Side-chain changes in a minibinder against RNA 2',3'-cyclic phosphodiesterase

The target is RNA 2',3'-cyclic phosphodiesterase from Sphingomonadales.

Target sequence: MHRLFVAVPPPPHVRDALLAAMGGVAGARWQRDDQLHSTLRFIGEVDRHAGQDIAAALGGVHHPGFDATLSAPGVFDKRGRIDTLWIGVAPYPPIAALHHKVDAALRRAGVPPDTRAYHPHITIARFGREQVGAAGFVPAVPLTGIGFRVDHFALYESTLGHDGADYRIIERYSLD

Starting binder sequence: DELLEMAKKFFIIVGKKLGLSETVINFGLAQPEYMIETLKSIGVDPNDPDSFKDPEKYNDLIDKYKKLPR

Predicted complex (target, then binder):
Amino acid sequence: MHRLFVAVPPPPHVRDALLAAMGGVAGARWQRDDQLHSTLRFIGEVDRHAGQDIAAALGGVHHPGFDATLSAPGVFDKRGRIDTLWIGVAPYPPIAALHHKVDAALRRAGVPPDTRAYHPHITIARFGREQVGAAGFVPAVPLTGIGFRVDHFALYESTLGHDGADYRIIERYSLD
Amino acid sequence: DELLEMAKKFFIIVGKKLGLSETVINFGLAQPEYMIETLKSIGVDPNDPDSFKDPEKYNDLIDKYKKLPR
């Protein structure tokens, strides 16, 4: 079984800025450089044949490259407890359109549809049950407005590592 | 226009009920396509101004949405 997701890998200058902004939140498990990504679609656990069908289906996605910027930080919570601190990605329309094309390709390959509204973001910290303090996060360096080109997306495999999830890019897909 | 402003006011109310943070609500106010997709996901018709009259009408679908995986 393979745990898969589709994401935009941020370029080096974005990763460097995100890493430099980390700190000042008790209980935070800050993401490593190789964990930074903007999810387009979570897939979950699939067998090898389903994974091969998924990789092939994603090859059919055609979408123009576009410019994006980092936006404001935010949090996600589960049952009233913050579990994720993230930096937003804007503007919404071009990355949302890419998300919808990826979702459609995955649905044709047998992946169940995603049911929540897509919110583009890059997770920078996760939290366990015991400590949450992310609600007022101020980045150590300014992040808002940092621009980057989205010129490809990737299929990732996630495995549980010693200090959090280990991600491996299985395949990259160029945008036009 | 008047319909968009009605949708924004309604989105602030239902976004709080959905448990969206202030940052996510402000993102939707600045990015109307996100706002519209969110409203549609709880059964609001963004082209019908009567859809914005009673937030309590959507409580069951709001509760269902909050249980969905992220």

All structures and binding effects here are computed predictions, not experimental findings.

1. Phe27His is predicted to destabilize the complex. In the starting design, our first incumbent, binder Phe27 sits in helix 2 against the target's Tyr92, His119 and Pro120. The variant has no reliable pose, but a smaller, more polar ring probably covers these three ring-shaped side chains less well.

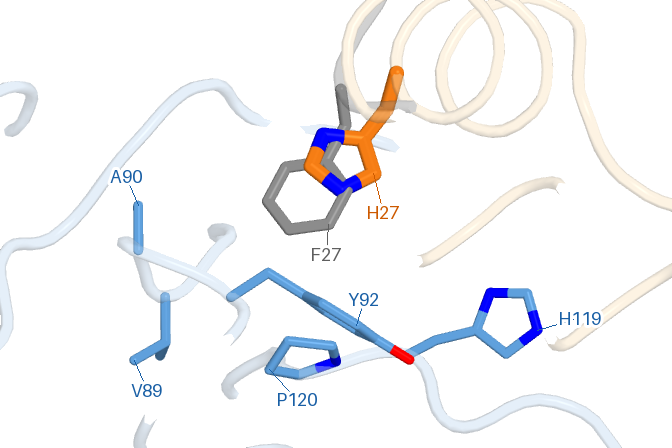
Phe27His near target Tyr92, His119 and Pro120, with the old side chain in gray, the new one in orange and target residues in blue. In every panel, a dashed line is a polar contact in that particular model; some don't hold up in repeat predictions, and the text doesn't count them.

2. Once Val24Tyr is made, the modelled interaction is undermined. Binder Val24, also in helix 2, rests against target Trp86 and His119. The variant cannot be placed with confidence, and my guess is that tyrosine is too bulky for the space beside them.

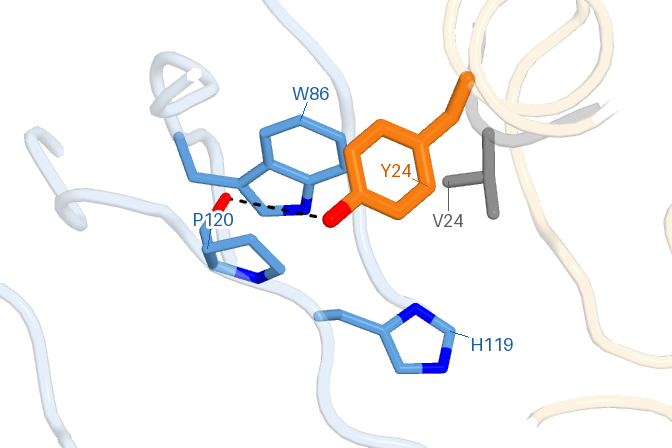
Val24Tyr beside target Trp86, His119 and Pro120.

3. For Glu37Phe, predicted binding shows a loss relative to the incumbent. From helix 3, binder Glu37 hydrogen-bonds to target Tyr92 and His100 and also lies against Tyr92. Phenylalanine cannot make either bond, which may be why no convincing complex emerges.

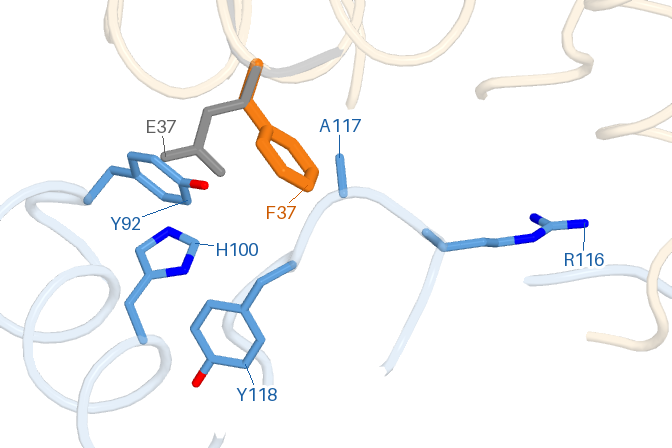
Glu37Phe overlaid on the incumbent's pose, with target Tyr92, His100 and Tyr118.

4. Here Lys66Tyr lowers predicted binding and leaves the pose uncertain. Binder Lys66, in helix 5, hydrogen-bonds to target Arg116 through its own backbone. Tyrosine has the same backbone groups, so that contact does not explain the loss.

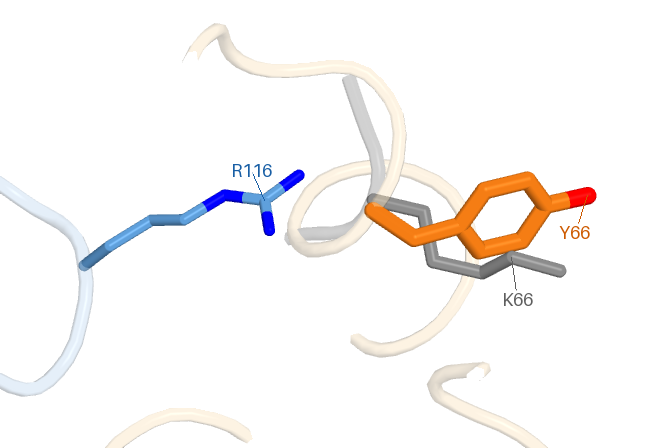
Lys66Tyr overlaid on the incumbent's pose, with target Arg116.

5. The computed outcome of Gln31Lys is a loss of binding. Gln31, in a binder loop, touches target Tyr92 and hydrogen-bonds to its backbone. The variant's position is unresolved. Lysine replaces a neutral amide with a longer, charged side chain that can only donate hydrogen bonds, and it may not reproduce that contact.

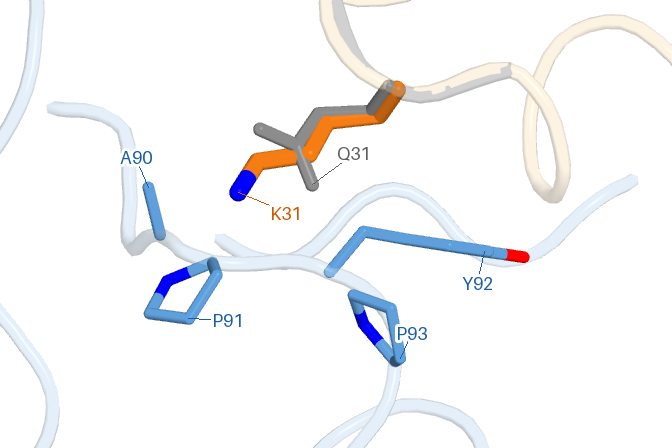
Gln31Lys overlaid on the incumbent's pose, with target Pro91, Tyr92 and Pro93.

6. Arg70Lys vs. the incumbent: weaker in the prediction, with no dependable pose. The binder's terminal Arg70 lies against target Phe76, close to the like charge of target Arg116. Lysine keeps that charge but gives up the flat guanidinium group, which plausibly suits an aromatic neighbor better.

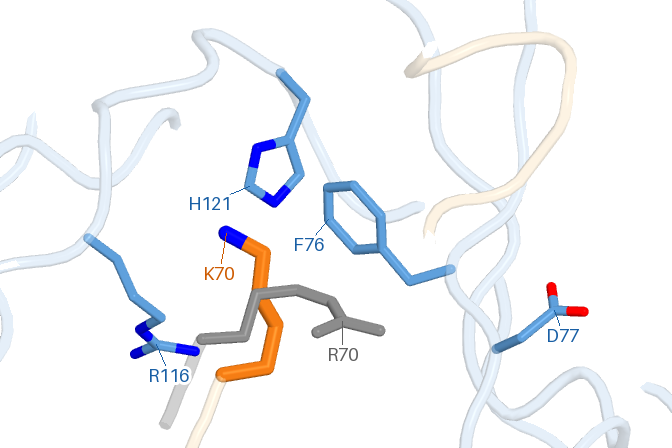
Arg70Lys near target Phe76, Asp77 and Arg116.

7. Phe27Ser destabilizes the modelled complex. Serine removes the entire ring that meets target Tyr92, His119 and Pro120. There is no trustworthy structure to inspect, but such a short side chain would presumably leave a gap.

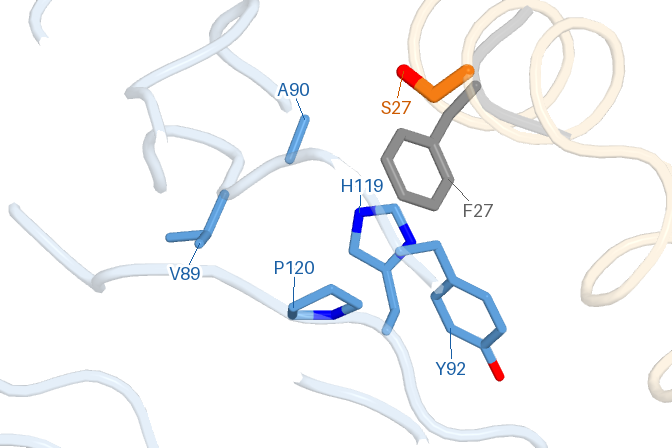
Phe27Ser overlaid on the incumbent's pose, with target Tyr92, His119 and Pro120.

8. With Tyr65Asp, the predicted interaction is undermined and the docking becomes uncertain. Binder Tyr65, in helix 5, lies along target Arg116, bonds to it through the binder backbone, and hydrogen-bonds to the backbone of target Ala117. An acid near arginine sounds attractive, but aspartate likely lacks the surface and reach to replace tyrosine.

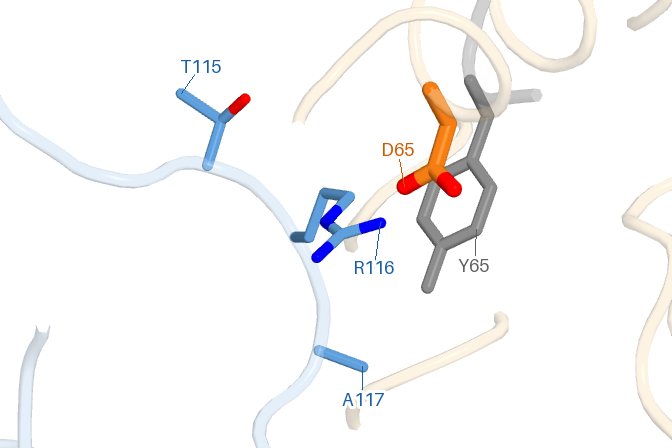
Tyr65Asp beside target Thr115, Arg116 and Ala117.

9. For Phe27Leu, computed binding falls below the incumbent's, and no clear pose results. Leucine keeps the binder position hydrophobic but is branched and shorter. The loss suggests that target Tyr92, His119 and Pro120 need a suitably shaped ring as well as a nonpolar surface.

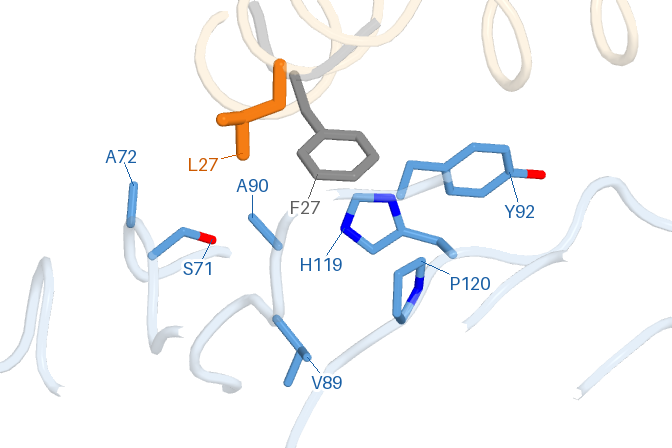
Phe27Leu overlaid on the incumbent's pose, with target Tyr92, His119 and Pro120.

10. Here Leu68Val lowers predicted binding. In the binder's tail, Leu68 touches target Thr115 and Arg116, and its backbone hydrogen-bonds to Arg116. The variant is not placed reliably. Valine is shorter and branches next to the backbone, so it could lose reach or shift the tail.

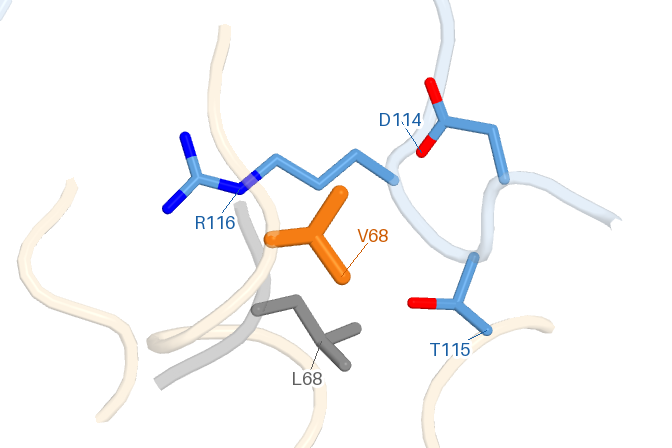
Leu68Val beside target Asp114, Thr115 and Arg116.

11. The predicted outcome of Thr23Ile is a loss of binding, with the pose in doubt. Binder Thr23, in helix 2, nestles against target Ala72, Gly74 and Trp86 and hydrogen-bonds to the backbone of Pro73. Isoleucine drops the hydroxyl and adds bulk, and either could hurt against this strand.

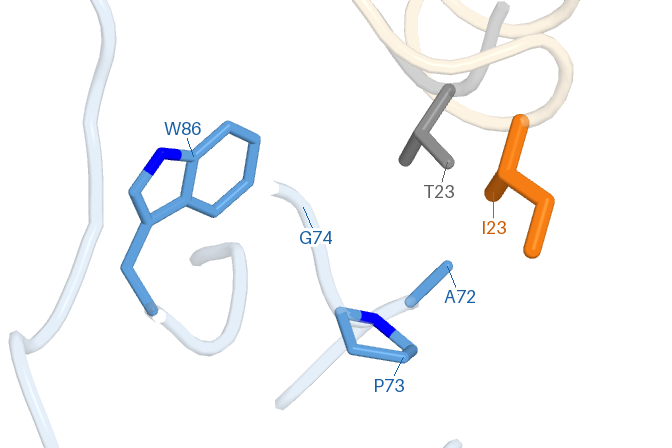
Thr23Ile among target Ala72, Pro73, Gly74 and Trp86.

12. Glu37Asp vs. the incumbent: computed to be weaker, without a credible pose. The binder keeps its carboxylate, but on a side chain one carbon shorter. Taken with Glu37Phe, this suggests that bonding to target Tyr92 and His100 takes both glutamate's chemistry and its length.

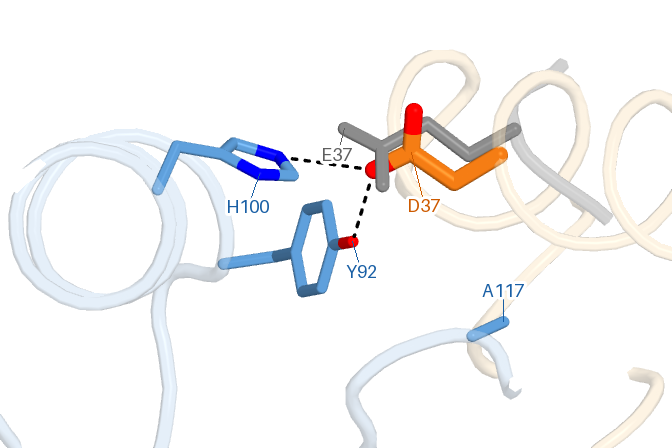
Glu37Asp near target Tyr92, His100 and Ala117.

13. Phe27Trp is predicted to destabilize the complex, and the binder's placement is unclear. Tryptophan offers target Tyr92, His119 and Pro120 an aromatic face, but its fused rings may be too wide for the site.

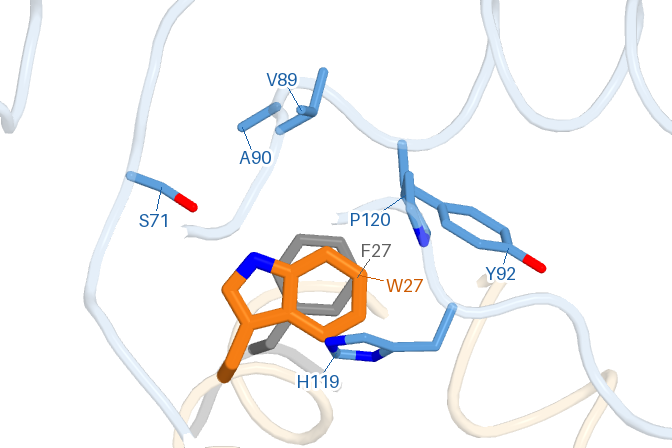
Phe27Trp among target Val89, Tyr92, His119 and Pro120.

14. Once Phe27Tyr is made, the modelled interaction is greatly strengthened, and this variant becomes the incumbent. The ring keeps its contacts with target Tyr92, His119 and Pro120, and the residue gains a hydrogen bond to the backbone of target Val89. Tyrosine seems to succeed by preserving phenylalanine's shape while adding a hydroxyl at the tip, which histidine, serine, leucine and tryptophan cannot do. Elsewhere, binder Glu33 picks up contact with target Pro93, while binder Tyr65 loses its backbone bond to target Arg116.

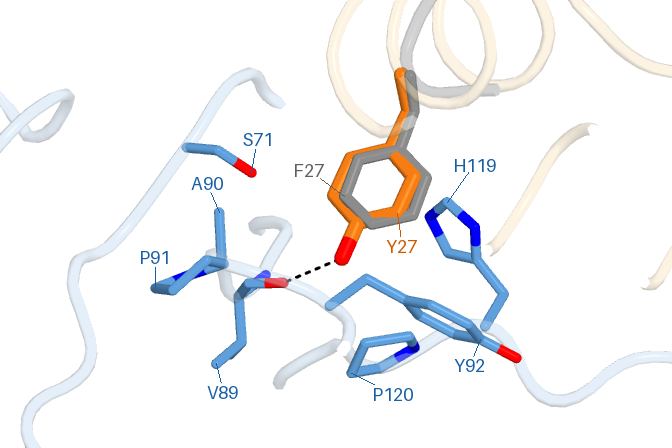
Phe27Tyr among target Val89, Tyr92, His119 and Pro120.

15. For Val24Ser, made on top of Phe27Tyr, predicted binding shows a gain over the incumbent, and the change is kept. Valine's packing against target Trp86 and His119 gives way to a hydrogen bond from serine to His119. Since tyrosine did worse here, albeit before Phe27Tyr, the site seems to suit a hydroxyl on a short side chain. Other new contacts may contribute: binder Thr23 now touches target Pro73, and binder Pro69 meets target Asp114 and forms a backbone-to-backbone bond with Arg116.

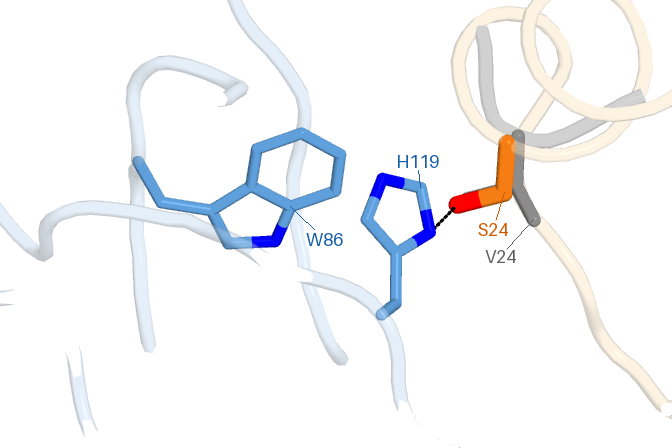
Val24Ser beside target Trp86 and His119.

The best design overall is Phe27Tyr + Val24Ser, which is predicted to bind far better than the start and has a confidently modelled interface.

Final binder sequence: DELLEMAKKFFIIVGKKLGLSETSINYGLAQPEYMIETLKSIGVDPNDPDSFKDPEKYNDLIDKYKKLPR

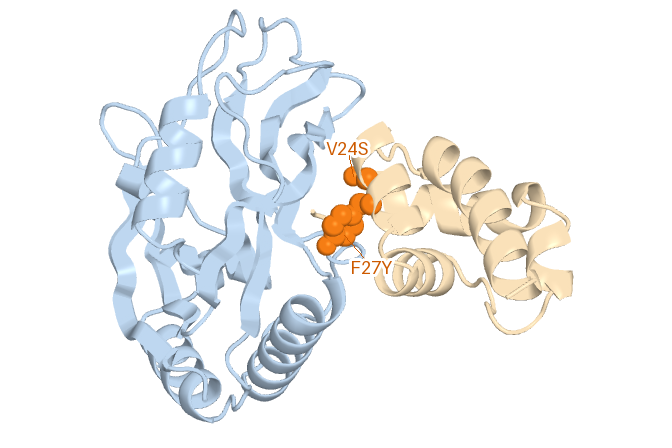
The whole final complex, with the target in pale blue, the binder in pale orange and the changed side chains as orange spheres.

So what does this target want? The predictions favor tyrosine at binder position 27, where it bonds to the backbone of target Val89 and, in the final model, packs against Val89, Ala90, Tyr92, His119 and Pro120. Nearby they favor small hydroxyl side chains: Ser24 for target His119 and Thr23 for the backbone of target Pro73.

Target Tyr92 is a hub, touched also by binder Gln31, Glu33, Tyr34 and Glu37. The models favor keeping the amide at 31 and the full-length acid at 37, which also reaches target His100. Binder Tyr34, never varied, additionally contacts target Tyr118 and bonds to His119.

The other hub is target Arg116, held by backbone hydrogen bonds from binder Tyr65 (restored in the final model), Lys66, Leu68 and Pro69. Here the predictions favor retaining Tyr65, Lys66 and Leu68, along with Arg70 against target Phe76.

They disfavor extra bulk at binder positions 23 and 24, shorter side chains at 37, 65 and 68, and rings of a different size at 27. Even conservative swaps such as Glu37Asp and Arg70Lys are predicted to cost binding, though the losing variants lack reliable poses, so the reasons remain inferences.